Nanobody mutations against a DUF1330 domain-containing protein

The nanobody covered a surface where helices lie beside β-strands in the DUF1330 domain-containing protein from an Aliiglaciecola species. This surface mixed charged, polar and hydrophobic side chains with accessible backbone. All structures and binding effects here were predicted by computation, and none was measured.

Target sequence: MRKENKMTQQHPVHVLAQLRIEDKETFMEHYIKPLQRINSRHEVEVVSASFDIDVIEGDAHHNMTAILKFPSRQVFDAWYADDEYQPLIKIRKRLSDPKTASLICINPGMEVQQDAN

Starting nanobody (VHH, 126 residues): DVQLVESGGGLVQAGGSLRVSCAASGRIFSYIAMGWFRQAPGKEREFVAAISLRGGSTYYADSVKGRFTISRDSAKNTVYLQMNSLKPEDTAVYYCAAFYFVLDPKKLKASEVSYWGQGTQVTVSS

A model of the two together, with the target as the first chain:
């Protein structure tokens, strides 16, 4: 019984985006706003997103950090491969410093043993 | 897509209280905040209050701070604005707003709103 639920046992993944964006208004208008429609069809959760970043330790060259959550790696892969997202990827890369930009997918770790409540 | 439906507007005497509600439906979990703007006749929409959908942090315009309280019921995807000590200057159409991303949470702008509700009229009589 429990093993037959593989398709419904999804392990969420988190995605960390770290970018340096100088033209914030163009980023909002030409990347963030169009992205909303794409994100709505892929069950993307915005966990946190900010241009207000304090560096506690180390050197950080980015000025924007976003944490996204996807219900599974497969959903993240589908989101990243979305045909309507491809032009937005180009816009994001054009507006960001390529030497400091990163987009990483944090795959699930060990199973959590705590109760959901 | 997100739909926002306001309710609870009406007529109230100065010094009175009123509570407006905004029920959200759709994929609201893709958004980081909900809030309220208002528009008096002949004026632009101005920020009133907002609440973060995850951490529950609240933000208020100076003109309403201490009188208005924003809160939410996450089980019902509903945001409330409790308006106390109302003044005639609070008369406006109150619009619910959802934010996908904001540049500065301390300076929320109408241009950053992703979805608007239809508005609910609040009238404060002398």
């Amino acid at each position: 019984m429990r093993k037959e639920n593989k398709m419904t046992q999804q392990h969420p993944v988190h995605v960390l985006a770290q970018l340096r964006i100088e033209d914030k208004e163009t980023f909002m208008e030409h990347y963030i706003k169009p992205l909303q429609r794409i994100n709505s069809r892929h069950e993307v959760e915005v966990v946190s997103a900010s241009f207000d970043i304090d560096v506690i330790e180390g050197d950080a060259h980015h000025n924007m950090t976003a944490i996204l959550k996807f219900p599974s790696r497969q959903v993240f892969d589908a989101w990243y491969a979305d045909d309507e997202y491809q032009p937005l990827i180009k816009i994001r890369k054009r507006l960001s410093d390529p030497k400091t930009a990163s987009l990483i997918c944090i795959n699930p770790g060990m199973e959590v043993q705590q109760d959901a409540n | 897509d997100v739909q926002l439906v306001e309710s609870g507007g009406g007529l109230v005497q100065a010094g009175g209280s009123l509570r407006v509600s905004c029920a959200a439906s759709g994929r609201i979990f893709s958004y980081i905040a909900m809030g309220w703007f208002r528009q008096a006749p002949g004026k632009e929409r101005e920020f009133v209050a907002a609440i973060s959908l995850r951490g529950g942090s609240t933000y208020y315009a100076d003109s309403v701070k201490g009188r208005f309280t924003i809160s939410r019921d996450s089980a019902k995807n509903t945001v409330y604005l409790q308006m106390n000590s109302l003044k005639p200057e609070d008369t406006a159409v109150y619009y619910c707003a959802a934010f996908y991303f904001v540049l500065d949470p301390k300076k929320l702008k109408a241009s950053e709103v992703s979805y608007w509700g239809q508005g609910t009229q609040v009238t404060v009589s002398s």

Numbering ran sequentially along each chain, without an antibody scheme. All mutations were in the binder, and each variant was built on and compared with the reference, the best design up to that point.

At the start, the binder's CDR1 lay along target S40 and V44 to V46, while R54 in CDR2 reached target E45, V46 and V47. In CDR3, Y100, F101 and L103 faced the helical stretch from target M28 to N39 and the neighbouring A49, F51 and M64.

The first variant combined F29S, L103I and K106N and was predicted to be advantageous. In CDR1, F29 had only rested against target E45. S29 kept that contact, hydrogen-bonded to the V44 backbone and paired its own backbone with V46, suggesting that a small residue let the loop approach the strand. In CDR3, I103 lay against target K24, E25 and M28, where leucine had met M28 and F51. Position 106 had no lasting contact either way. The credit could not be divided, and all three mutations entered the reference.

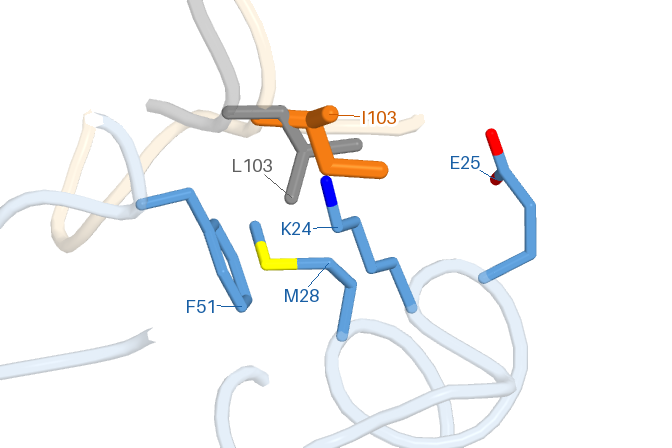
L103I beside target K24, E25, M28 and F51, with the old side chain in gray, the new one in orange and target residues in blue. In every panel, a dashed line is a polar contact in that particular model; some don't hold up in repeat predictions, and the text doesn't count them.

S30G, R54H and F101H together were far inferior by the score, and the complex could not be modelled reliably. Binder S30 had only grazed the target, but R54 had bonded to the backbone of target V46, and F101 had sat among M28, I32, A49, S50, F51 and M64. A polar histidine may have suited that largely hydrophobic pocket poorly, though the other mutations could have contributed.

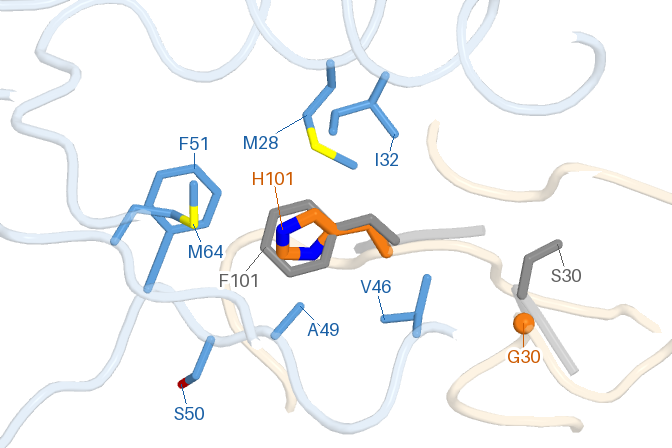
F101H and S30G with target M28, I32, V46, A49, S50, F51 and M64.

Combining I32V, F101E and I103M was predicted to be severely damaging and left the binding position uncertain. The binder's I32 had touched target V46, and I103 had covered K24, E25 and M28. Valine and methionine kept those positions nonpolar, so the likeliest culprit was glutamate at 101, since burying a charge without a partner is costly.

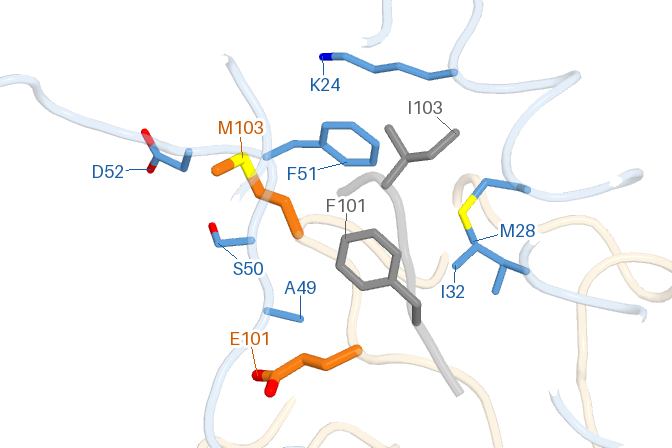
F101E and I103M laid onto the earlier design's pose, with target K24, M28, I32, A49, S50, F51 and D52.

F101L alone was predicted to be tolerated, scoring about level with the reference. Leucine retained the contacts with target M28, I32, A49, S50 and F51 but no longer reached M64. Binder I103 gained contact with F51 and E112 with M28, while S29 lost its backbone bonds to the target. The pocket apparently did not require an aromatic ring, but the reference kept F101.

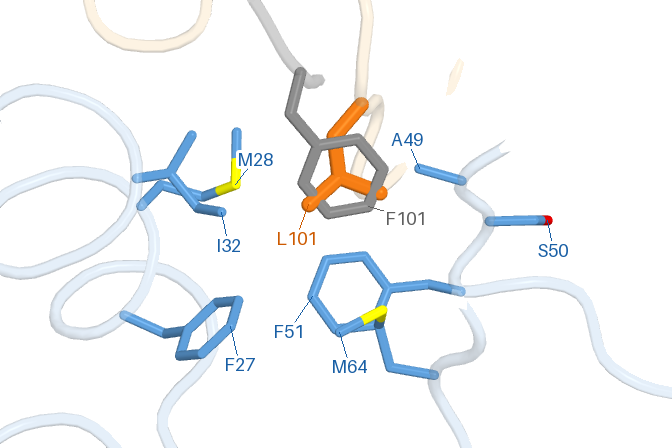
F101L among target F27, M28, I32, A49, S50, F51 and M64.

With Y100G in CDR3, the variant was far superior by the score. Tyrosine had lain against target I32, L35 and N39 and hydrogen-bonded to N39, whereas glycine merely brushed I32 and Q36. Binder S114 lost its bond to Q36, but CDR1 gained contacts: S30 bonded to Q36 and touched N39, and Y31 settled against Q36. The bulky ring had probably kept CDR1 from the helix, at a cost greater than its own contacts were worth. G100 was carried forward.

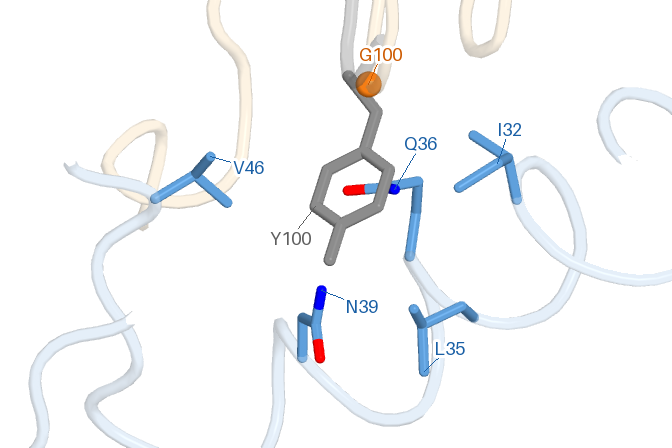
Y100G facing target I32, L35, Q36, N39 and V46.

A variant carrying G100Q, F101V and S114E was predicted to be highly damaging, with no dependable model of the complex. Glutamine put bulk back near target I32 and Q36, valine shortened the side chain in the pocket, and glutamate added charge where serine had skimmed I32, K33 and Q36. Any of these could have hurt.

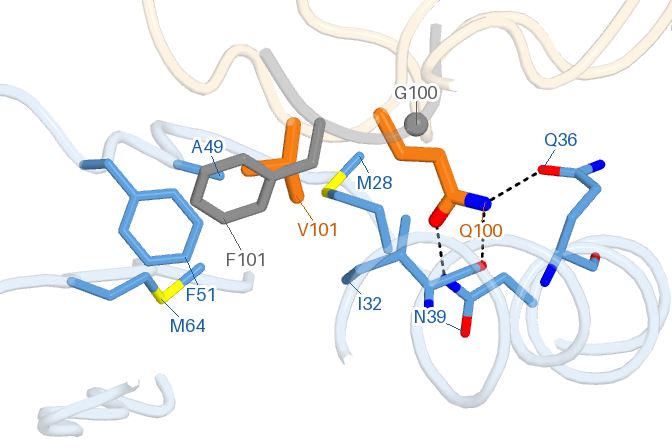
F101V and G100Q with target M28, I32, Q36, N39, A49, F51 and M64.

Y31R, R54N and E112D gave a far inferior score and no trustworthy placement. In the reference, binder Y31 had touched target Q36, R54 had met V46 and V47, and E112 had leaned on M28. The shorter side chains at 54 and 112 may have fallen short of their partners, but no mutation was isolated.

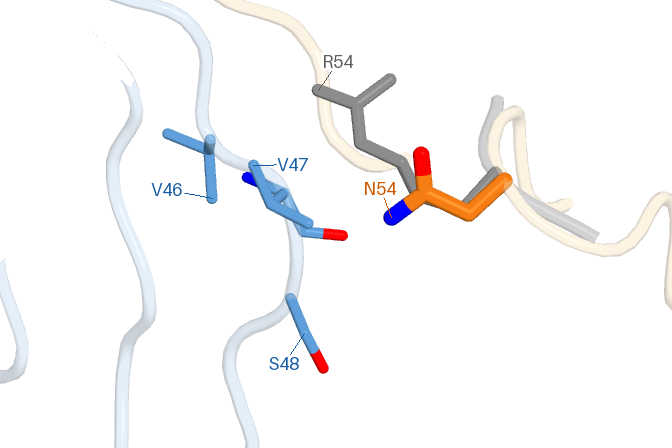
R54N laid onto the earlier design's pose beside target V46, V47 and S48.

F101Y added just a hydroxyl, and the prediction was that it was strongly damaging. The ring still met target M28, I32, A49 and M64, but exchanged S50 and F51 for V46 and A66. A new salt bridge between binder K109 and target E25 did not compensate. The hydroxyl probably found no good partner in the pocket and displaced the ring.

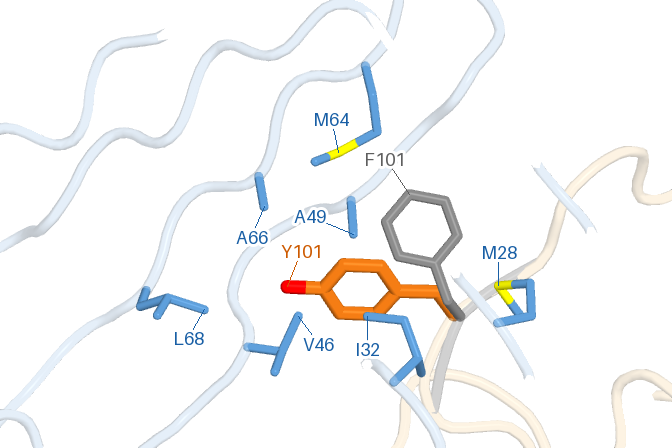
F101Y among target M28, I32, V46, A49, M64, A66 and L68.

The CDR3 mutations I103D, E112Q and S114R were together far inferior by the score, and the complex was left unresolved. I103 had covered target K24, M28 and F51, with E112 also on M28 and S114 at the edge of the helix. Aspartate plausibly spoiled a hydrophobic contact, and arginine may have been repelled by target K33.

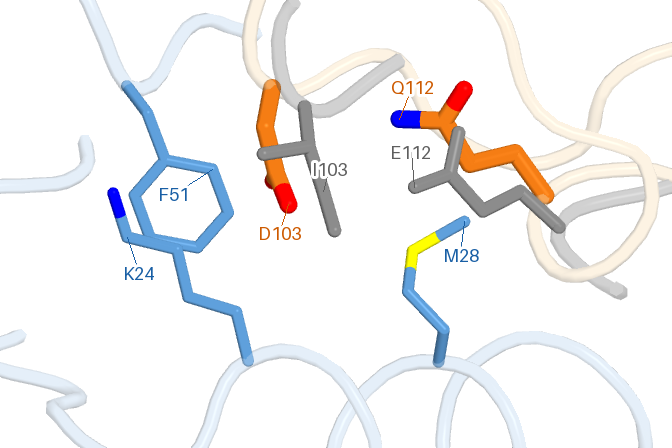
I103D and E112Q laid onto the earlier design's pose, with target K24, M28 and F51.

On its own, S114E was predicted to be very damaging. Serine had lightly touched target I32, K33 and Q36. Glutamate pressed against Q36 without forming a salt bridge to K33, while binder D1 lost a hydrogen bond to target S40 and E112 lost contact with M28. A larger, charged group seemed to fit badly here, and this mutation may have accounted for much of the earlier loss with G100Q and F101V.

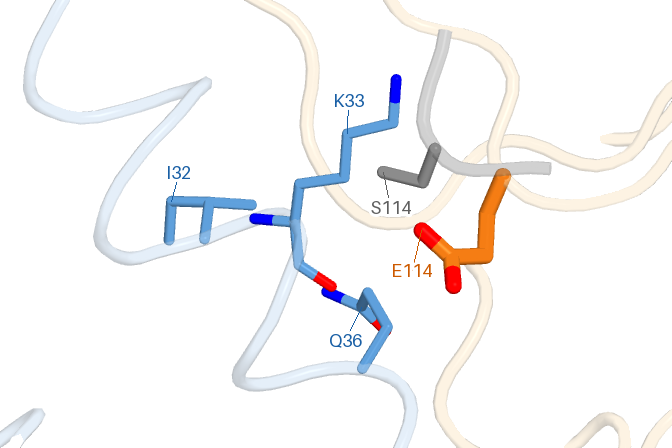
S114E next to target I32, K33 and Q36.

Y31I, R54I and V102L made a variant that was far inferior by the score. Binder I31 lost touch with target Q36, and I54, lacking arginine's hydrogen-bond donors, gave up the V46 backbone and only grazed V47. Binder R27 also traded its contacts with S40 and E43 for a bond to the V44 backbone. In CDR3, L102 gained backbone bonds to target A49 and F51, which apparently could not offset the losses.

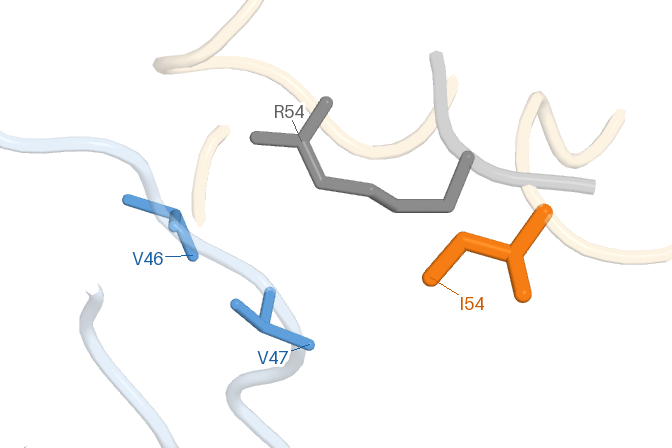
R54I beside target V46 and V47.

F101L, this time with K107N and L108I, was predicted to be advantageous. L101 contacted target F27, M28, I32, A49 and F51, gaining F27 and giving up S50 and M64. Positions 107 and 108 made no persistent target contact before or after. Since F101L alone had been neutral while Y100 was present, the gain could have reflected the new G100 background or indirect effects on the loop; the contacts did not settle this. All three mutations joined the reference.

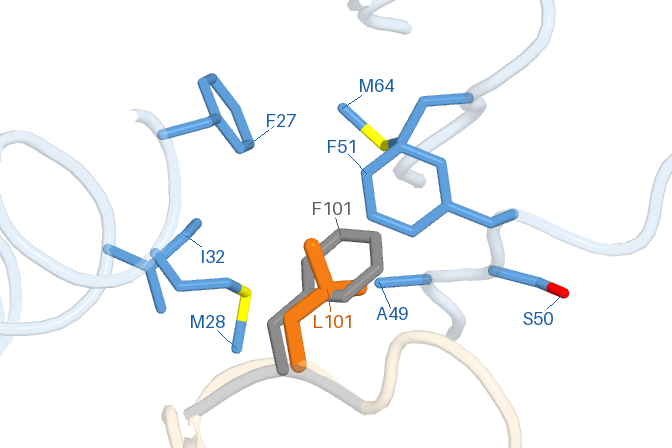
F101L with target F27, M28, I32, A49, S50, F51 and M64.

For L101A, N106S and S114D, the predicted effect was severely damaging, and no convincing complex emerged. Alanine would have left much of the pocket at target F27, M28 and I32 empty, while aspartate brought charge beside Q36. Binder N106 had made no regular contact, so the other two mutations were the likelier causes.

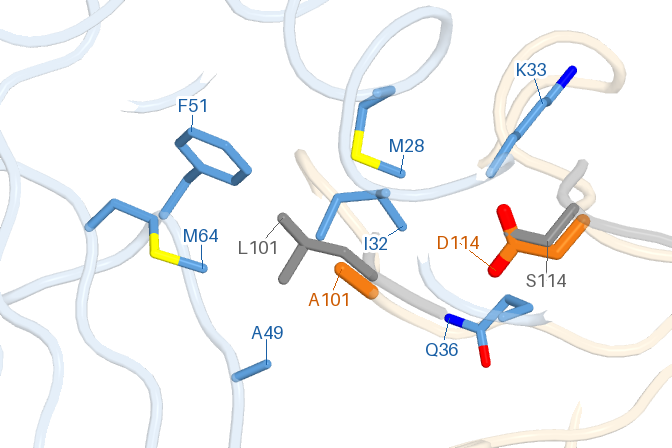
L101A and S114D with target M28, I32, K33, Q36, A49, F51 and M64.

R27G, G100F and L101P also scored far inferior, with the binder's placement in doubt. R27 in CDR1 had bonded to the backbone of target S40 and lain against H42 and E43, beyond the reach of glycine. Phenylalanine restored a ring at 100, and proline constrained the backbone at the pocket. Each offered a possible explanation.

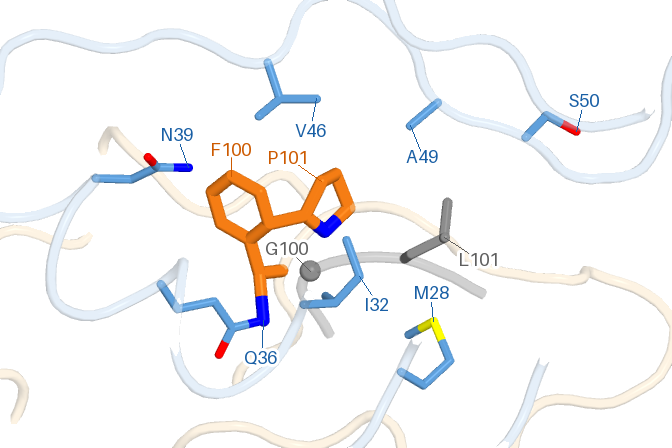
L101P and G100F with target M28, I32, Q36, N39, V46, A49 and S50.

Y31S left the score essentially unchanged and was predicted to be tolerated. Where the tyrosine had rested on target Q36, serine hydrogen-bonded to it, and binder R27, S111 and S114 added contacts with S40, K33 and Q36, respectively. The glutamine seemed to accept either kind of partner. Y31 stayed in the reference.

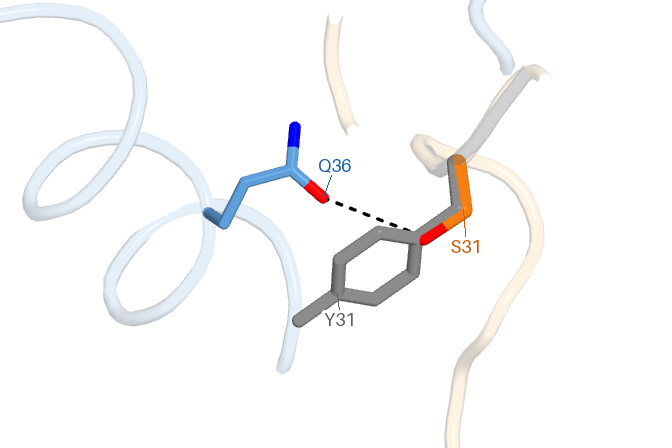
Y31S beside target Q36.

S29D, I103L and K109S were jointly inferior by the score. D29 kept the contact with target E45 and the backbone pairing with V46, but lost the hydrogen bond to V44. Aspartate normally cannot donate to a backbone carbonyl and may have been repelled by E45. L103 met the same target residues as isoleucine, and position 109 lost only a faint contact with E25, so suspicion fell mainly on S29D.

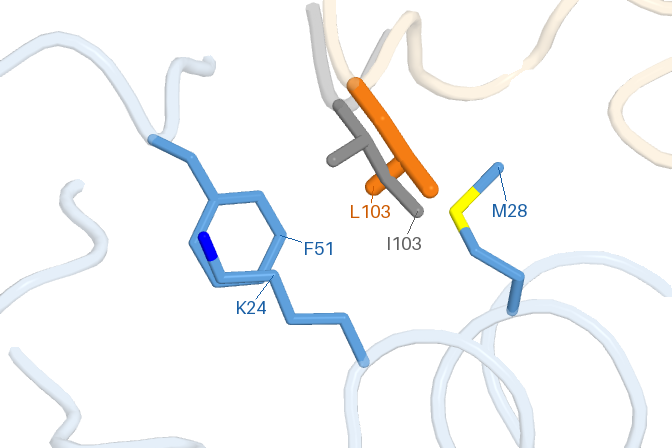
I103L against target K24, M28 and F51.

The single mutation I103R was predicted to be highly damaging. Arginine touched target K24, M28 and F51 just as isoleucine had, and the backbone of binder S111 gained a bond to K33, so the contacts did not explain the loss. A positive charge may have been unwelcome beside K24 and over the nonpolar M28 and F51.

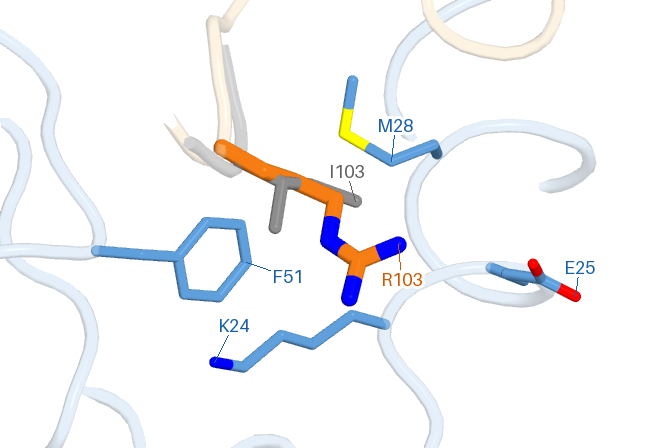
I103R with target K24, E25, M28 and F51.

S114D alone was inferior by the score, though by less than S114E had been on an earlier reference. Aspartate lay against target Q36, where serine had only skimmed the helix, and made no salt bridge with K33. Both acids thus added contact yet scored lower, suggesting that a small, neutral residue suited this spot.

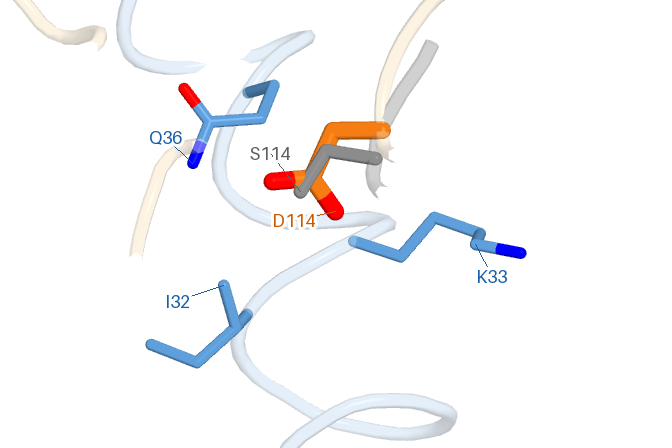
S114D next to target I32, K33 and Q36.

The best design overall carried F29S, Y100G, F101L, L103I, K106N, K107N and L108I. It was far superior to the start by the score, and its interface was predicted with confidence.

Final sequence: DVQLVESGGGLVQAGGSLRVSCAASGRISSYIAMGWFRQAPGKEREFVAAISLRGGSTYYADSVKGRFTISRDSAKNTVYLQMNSLKPEDTAVYYCAAFGLVIDPNNIKASEVSYWGQGTQVTVSS

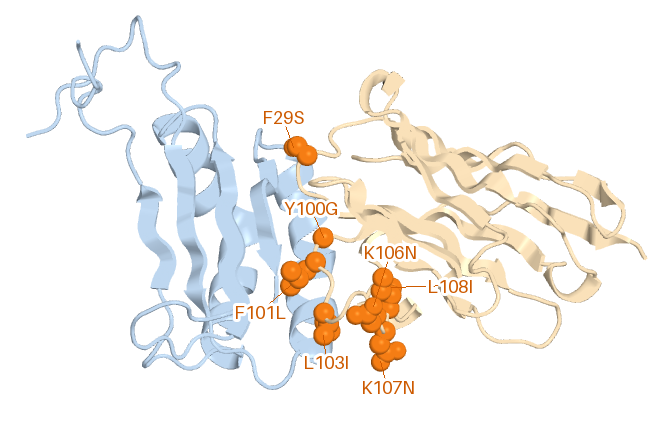
The whole final complex, with the target in pale blue, the binder in pale orange and side chains that differ from the start as orange spheres.

The predictions favored hydrophobic CDR3 residues on the target patch around M28, I32, A49 and F51. Binder position 101 suited leucine or phenylalanine, and 103 suited an aliphatic residue such as isoleucine. Glycine at 100 gave the clearest single gain, apparently by letting S30 and Y31 reach target Q36 and N39. Position 31 also accepted serine.

Along the target's loop and strand, the favored design used binder R27 at S40, a small hydrogen-bond donor at 29 for the V44 backbone, I32 against V46, and R54 bonding to the V46 and V47 backbone. These positions were changed only in combinations, so their individual importance was less certain.

The predictions argued against tyrosine at 100 or 101, arginine at 103 and acids at 114. More tentatively, they disfavored polar or undersized residues at 101, aspartate at 29 or 103, and replacing R54.